# Shaping a nanobody interface against a DUF1841 family protein

The starting design was a nanobody (VHH) of 121 residues, modelled against a DUF1841 family protein from Thermoanaerobacterales. The target sequence may represent one domain of that protein.

Target: MSNKYLRKSLLQVINNQIRNNDPPCTKQTFERLVKTSYPQKRAKEMIAAVLIEEMFYIMKQNKPFDEESFCKKLNDLG

Starting design: QVQLQESGGGLVQAGGSLRLSCTYSGQTYSIYAIGWFRQAPGKERETVATINLILGIAQYADAVKGRFTISRDNAKDTVYLEMNSLKPEDTAVYYCASQRFRRSSSPWSNWGQGTQVTVSS

Predicted starting complex, target first:
């Protein structure tokens, strides 16, 4: 992920998900990562990496976003 | 919720151009894609073009490649469909719809009311 514009777009999405607690797993994962070992910026980058992988997958497969799959991958971070 | 509204439809002669707008409002943080679809009388609704708002990647139906362009203006929460070299077979009601980060069984949701495009020969 080398595109600075894409990186800012992803982080804005993550910030919005945390702010709105929607889906709840994003905020839960963010708080867990920060509490246990990671700076806030790094925790958000880790979450964003999962999100971009999911975005490419669903685009290539012509599938809608799968919240359950996304949240399971977030639970494995850290 | 997210609300979508189409505008910009009308009557145009073959070979002409139109620009459709899809403005989205409400909980816009939850959408990651916008699509344009069309339905002619007696036909099934078909995909025209889609754009992933996160990746910035557009996809087009074969029938419109090279003639239509989908784009976005993030400052205005608006997605455009620029339609060039219009043909009578492009005549249809055009709809926009969204994909969201919420659990849903429907691939596309939040459909607008539609805007009529009529291309005369």
């Amino acid at each position: 992920m080398s595109n600075k514009y894409l990186r800012k777009s992803l982080l804005q999405v993550i910030n919005n998900q945390i702010r709105n607690n929607d889906p709840p797993c994003t905020k839960q994962t963010f708080e867990r990562l920060v509490k246990t070992s990671y700076p806030q910026k790094r925790a958000k980058e880790m979450i964003a990496a999962v999100l971009i992988e999911e975005m490419f997958y669903i685009m290539k497969q012509n599938k809608p976003f799968d919240e359950e799959s996304f949240c399971k991958k977030l639970n494995d971070l850290g | 919720q997210v609300q979508l509204q189409e505008s910009g439809g009308g009557l145009v002669q073959a070979g002409g151009s139109l620009r459709l707008s899809c403005t989205y409002s409400g909980q816009t943080y939850s959408i990651y894609a916008i699509g344009w679809f069309r339905q002619a009388p007696g036909k099934e609704r078909e995909t025209v073009a889609t754009i992933n708002l996160i990746l910035g990647i557009a996809q087009y139906a074969d029938a419109v490649k090279g003639r239509f362009t989908i784009s976005r203006d993030n400052a205005k929460d608006t997605v455009y469909l620029e339609m060039n070299s219009l043909k009578p077979e492009d005549t249809a009601v055009y709809y926009c719809a969204s994909q969201r980060f919420r659990r849903s069984s429907s691939p596309w949701s939040n459909w607008g009311q539609g805007t009529q495009v009529t291309v005369s020969s």

Residues are numbered sequentially along each chain, not by an antibody scheme. All structures and effects described here were computed, and none was confirmed by experiment.

The nanobody sat across a largely helical surface. In CDR1, Y29 lay against target N16 and N20, while Y32 met target M55, I58 and F65 and hydrogen-bonded to the F65 backbone. In CDR2, I54 touched target L10 and V13, L55 covered target M55, F56 and M59, and I57 also reached M59. In CDR3, F101 nestled among target V13, L51, M55 and F65, R102 formed a salt bridge with target D22, and the R103 backbone hydrogen-bonded to target E67.

Each mutant was made from, and compared with, the best design up to that point, called the parent sequence.

## Positions around the rim

Incorporating L53G was predicted to reduce affinity sharply. This CDR2 leucine had only grazed target S9, and glycine made no lasting contact. Binder N52 and Q99 found new contacts, but binder Y32 lost its hydrogen bond to target F65. Since the leucine touched so little, it may have served mainly to support the loop, which glycine would leave more flexible.

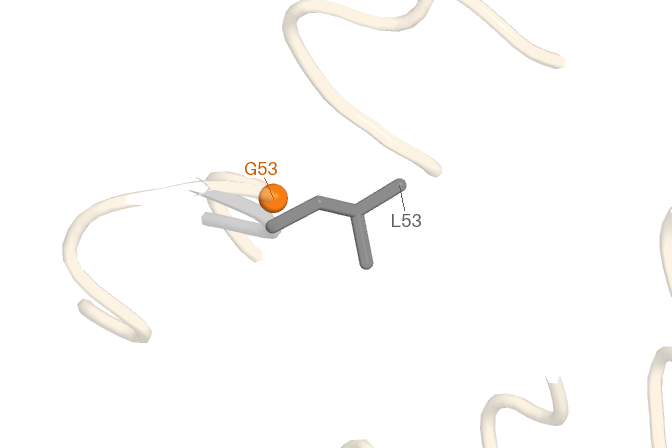
The L53G site, with no target residue near enough to draw; close-ups show the old side chain in gray, the new one in orange and target residues in blue. The close-ups each come from a single predicted structure, whose polar contacts are dashed; some don't hold up in repeat predictions, and the text doesn't count them.

P107I, in CDR3, had no clear effect on predicted binding. Proline had brushed target P64, whereas isoleucine rested against N62 and K63 in the same target loop. The hydrogen bond from the binder's R103 backbone to target E67 disappeared, perhaps offsetting the added packing. The parent sequence kept its proline.

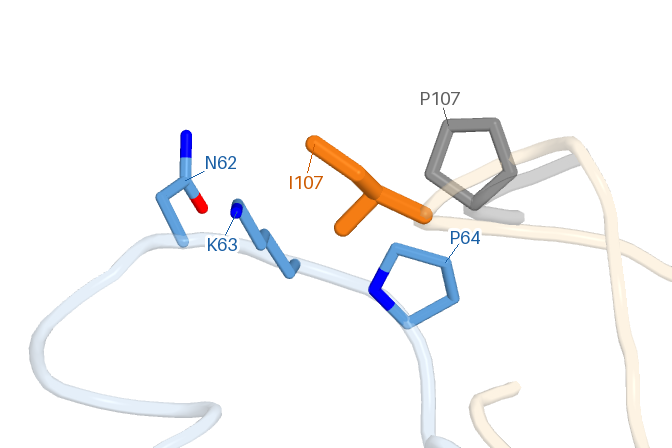
P107I beside target N62, K63 and P64.

For this binder, Y29D strongly hindered modelled binding. The CDR1 tyrosine had spanned target N16 and N20, but the shorter aspartate reached only N16. It also put a negative charge in the neighborhood of target D22, so lost surface and repulsion could both have contributed.

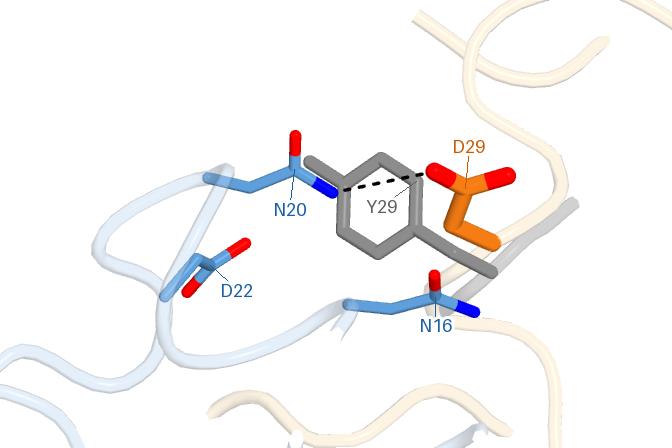
Y29D with target N16, N20 and D22.

With G56F, predicted affinity for the target improved. The CDR2 glycine had made no persistent contact, while the phenylalanine ring lay against target M1, Y5 and S9. Covering this unused patch at the target's N-terminus apparently outweighed the loss of the bond between binder R103 and target E67. This mutant became the parent sequence.

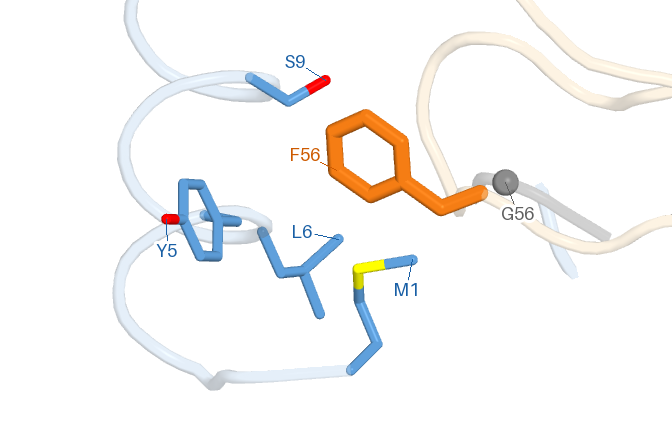
G56F with target M1, Y5, L6 and S9.

After Q99E, the binder showed a large loss in computed affinity, and the model could no longer place it reliably on the target. The CDR3 glutamine had only skimmed target K63 and P64, so its contacts did not explain the result. Glutamate is nearly the same shape, which suggests that the charge was poorly tolerated despite the nearby lysine.

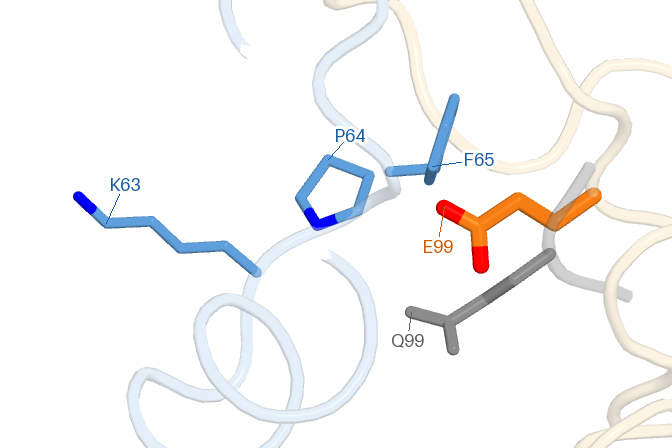
Q99E near target K63, P64 and F65.

Incorporating P107I, now alongside binder F56, was predicted to boost affinity. Isoleucine exchanged proline's glancing contact with target P64 for packing against N62, and binder I54 gained a contact with target M55. This parent already lacked the R103 hydrogen bond, which may explain why a previously neutral mutation now helped. P107I was carried forward with G56F.

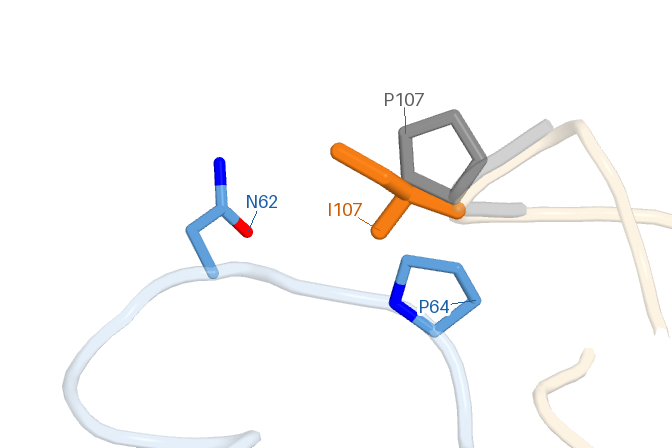
P107I beside target N62 and P64.

## Aromatic side chains against the helices

F101W, in CDR3, was strongly unfavorable for predicted binding. Tryptophan touched the same target residues as phenylalanine: V13, L51, M55 and F65. Elsewhere, binder I107 gained target K63 and binder I54 lost target M55. These small shifts hardly accounted for the penalty, but the larger ring may have fitted the pocket poorly and displaced its neighbors.

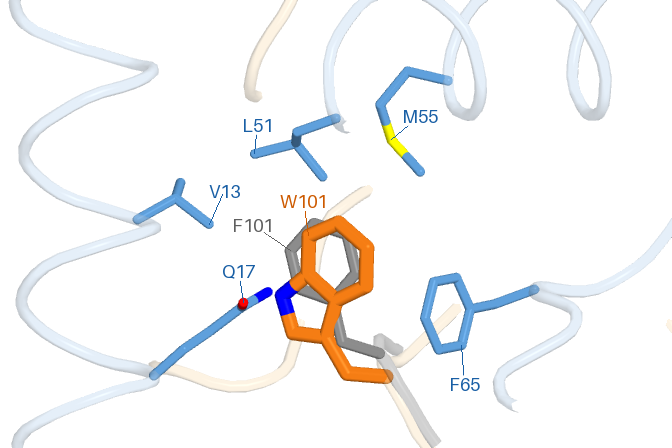
F101W among target V13, Q17, L51, M55 and F65.

For this binder, F56Y hindered predicted binding. The CDR2 phenylalanine had rested on target Y5 and S9, whereas tyrosine kept no consistent contact. The two differ only by a hydroxyl group, which probably could not be accommodated where the ring had lain.

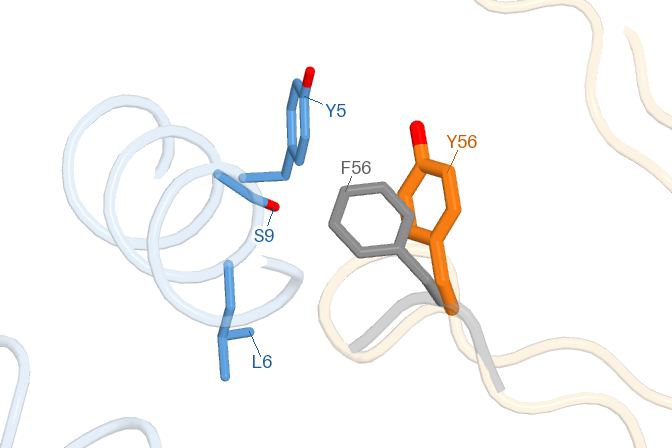
F56Y with target Y5, L6 and S9.

With Y32W, modelled affinity worsened greatly. The CDR1 tyrosine had contacted target M55, I58 and F65 and hydrogen-bonded to the F65 backbone. Tryptophan retained only M55. Tyrosine seemed to suit this site by pairing a compact ring for the nonpolar side chains with a hydroxyl for the exposed backbone.

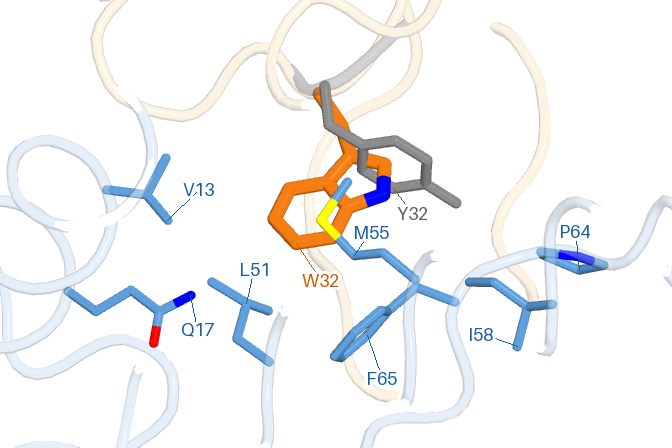
Y32W with surrounding target residues, including M55, I58, P64 and F65.

## The CDR2 tip and the CDR3 loop

After I54Q, the binder showed a steep fall in predicted affinity. Glutamine preserved isoleucine's contacts with target L10, V13 and M55, but the backbone hydrogen bond to target S9 vanished. Other contacts were gained and lost across the interface, with binder Y29, F56 and I107 leaving target N20, S9 and N62, respectively. A polar amide on this hydrophobic patch probably cost desolvation energy and shifted the fit.

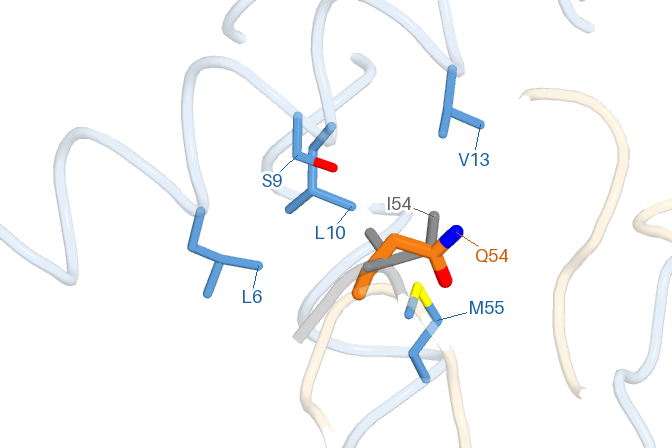
I54Q with target L6, S9, L10, V13 and M55.

Incorporating F101T was predicted to reduce affinity severely, and no dependable binding arrangement emerged. Phenylalanine had linked target V13, L51, M55 and F65. The small, polar threonine presumably could not fill the space between them.

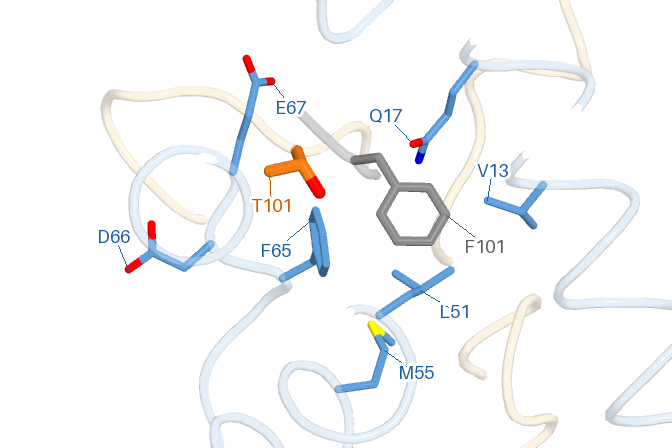
F101T with nearby target residues, including V13, L51, M55 and F65.

I107T was highly unfavorable in the predictions, leaving the binder's position uncertain. Isoleucine had leaned on target N62, a modest contact for so large an effect. Threonine is also branched but is smaller and carries a hydroxyl. Because proline had been tolerated here, the position may have needed nonpolar character, possibly to organize CDR3 itself.

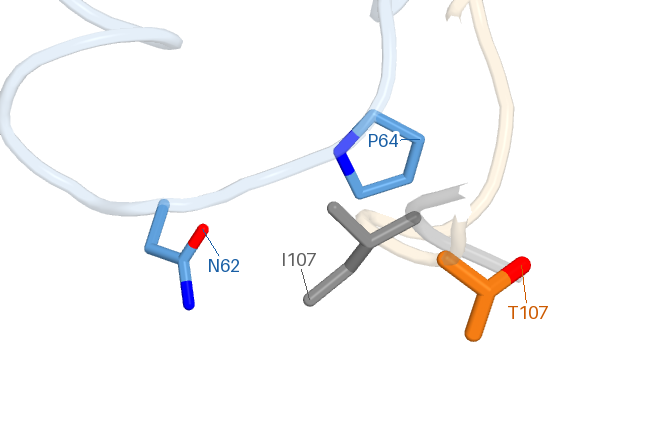
I107T laid onto the parent's pose, beside target N62 and P64.

For this binder, R102Y greatly hindered computed binding, and the complex could not be modelled with confidence. The CDR3 arginine had formed a salt bridge with target D22. Neutral tyrosine could not replace that pairing, suggesting that positive charge mattered at this acidic edge.

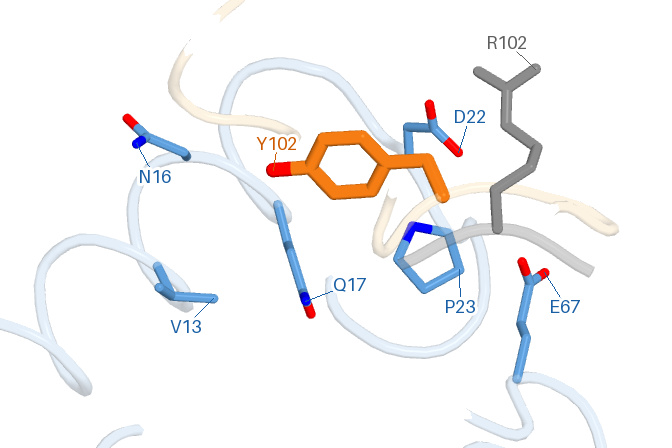
R102Y with nearby target residues, including N16, Q17, D22 and E67.

With F101L, predicted affinity worsened, though less than with tryptophan or threonine. Leucine kept the contact with target F65 but lost V13, L51 and M55. Hydrophobicity alone thus seemed insufficient: the pocket apparently called for the reach and flat shape of phenylalanine, without the extra bulk of tryptophan.

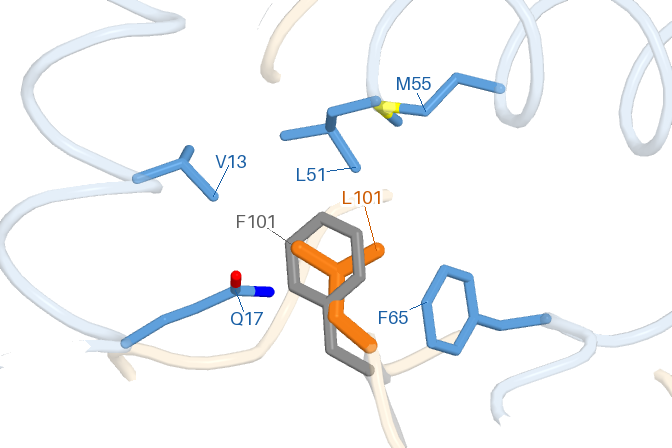
F101L among target V13, Q17, L51, M55 and F65.

## Aliphatic side chains in CDR2 and CDR3

After I54V, the binder showed a gain in predicted affinity over the parent sequence. Valine kept the backbone hydrogen bond to target S9 and the contacts with V13 and M55, while giving up L10. The contacts alone did not explain the gain. Unlike glutamine, valine remained nonpolar and branched, and its smaller size may have eased a tight fit. I54V joined the parent sequence.

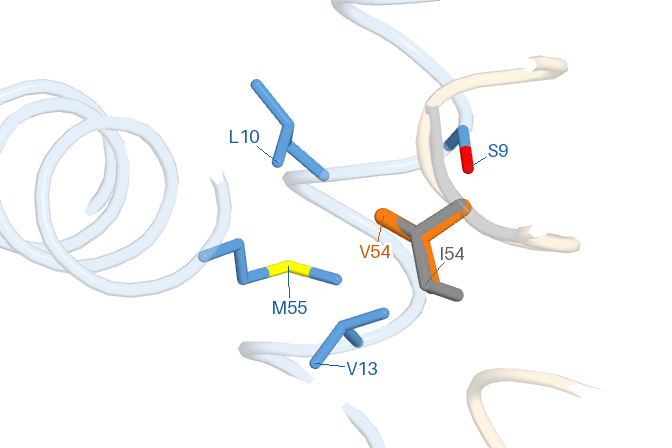
I54V with target S9, L10, V13 and M55.

Incorporating I107M left expected affinity essentially unaltered. Methionine extended isoleucine's contact with target N62 to include K63 and P64, and binder Y32 regained its hydrogen bond to the target F65 backbone. The result was consistent with a preference for nonpolar side chains here, although the cost of ordering a flexible methionine may have cancelled the added contacts. Isoleucine was retained.

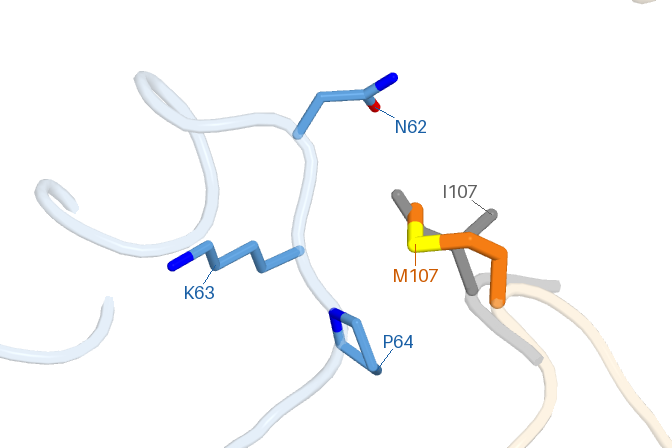
I107M beside target N62, K63 and P64.

L55Y was strongly unfavorable for predicted binding, and the model found no convincing placement for the mutant. The CDR2 leucine had sat among target I52, M55, F56 and M59. A longer, rigid ring with a polar tip was probably too much for this hydrophobic site.

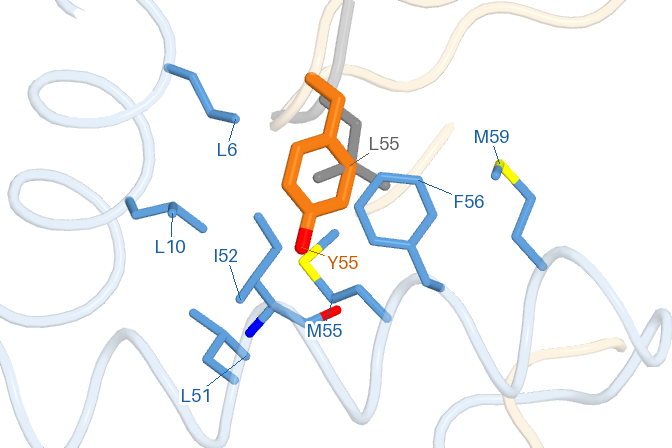
L55Y laid onto the parent's pose, with target residues including I52, M55, F56 and M59.

## The assembled interface

The best design carried G56F, P107I and I54V. Its interface was modelled with confidence, and its predicted binding was far better than that of the starting design.

Final design: QVQLQESGGGLVQAGGSLRLSCTYSGQTYSIYAIGWFRQAPGKERETVATINLVLFIAQYADAVKGRFTISRDNAKDTVYLEMNSLKPEDTAVYYCASQRFRRSSSIWSNWGQGTQVTVSS

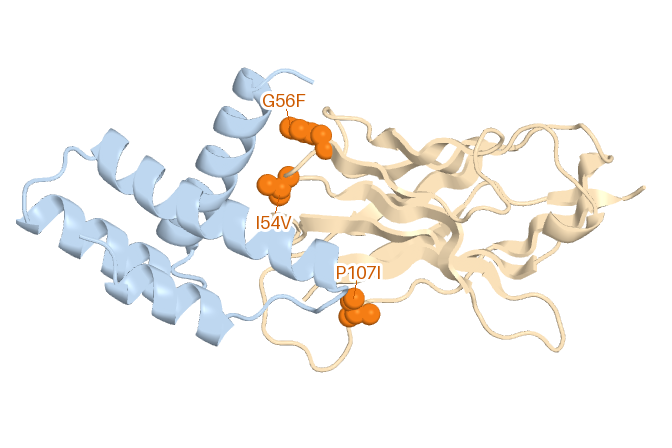
The whole final complex, with the target in pale blue, the binder in pale orange and side chains that differ from the start as orange spheres.

## What the target wants from a binder

The predictions favored closely fitted side chains on the hydrophobic surface around target V13, L51, M55, M59 and F65. Binder F101 and Y32 carried one part of this core, while V54 and L55 carried the other, with I57 alongside. Position 101 preferred phenylalanine to larger or smaller replacements, and position 32 preferred tyrosine to tryptophan. Position 54 did best with a small, branched, nonpolar residue whose backbone bonded to target S9, and position 55 preferred leucine to tyrosine.

At the rim, the predictions favored phenylalanine at binder position 56, against target M1, Y5 and S9, and isoleucine or methionine at 107, against target N62. Binder Y29 covered target N16 and N20 and, in the final model, hydrogen-bonded to D22. Arginine at 102 was also worth keeping, although its salt bridge was not among the final model's contacts, as were the lightly contacting L53 and Q99.

The changes to avoid were extra bulk at binder positions 32, 55 and 101, added polarity at 54, 56 and 107, negative charge at 29 and 99, and glycine at 53. Throughout, predicted affinity appeared to depend more on the fit and chemistry of a side chain than on how many target residues it touched.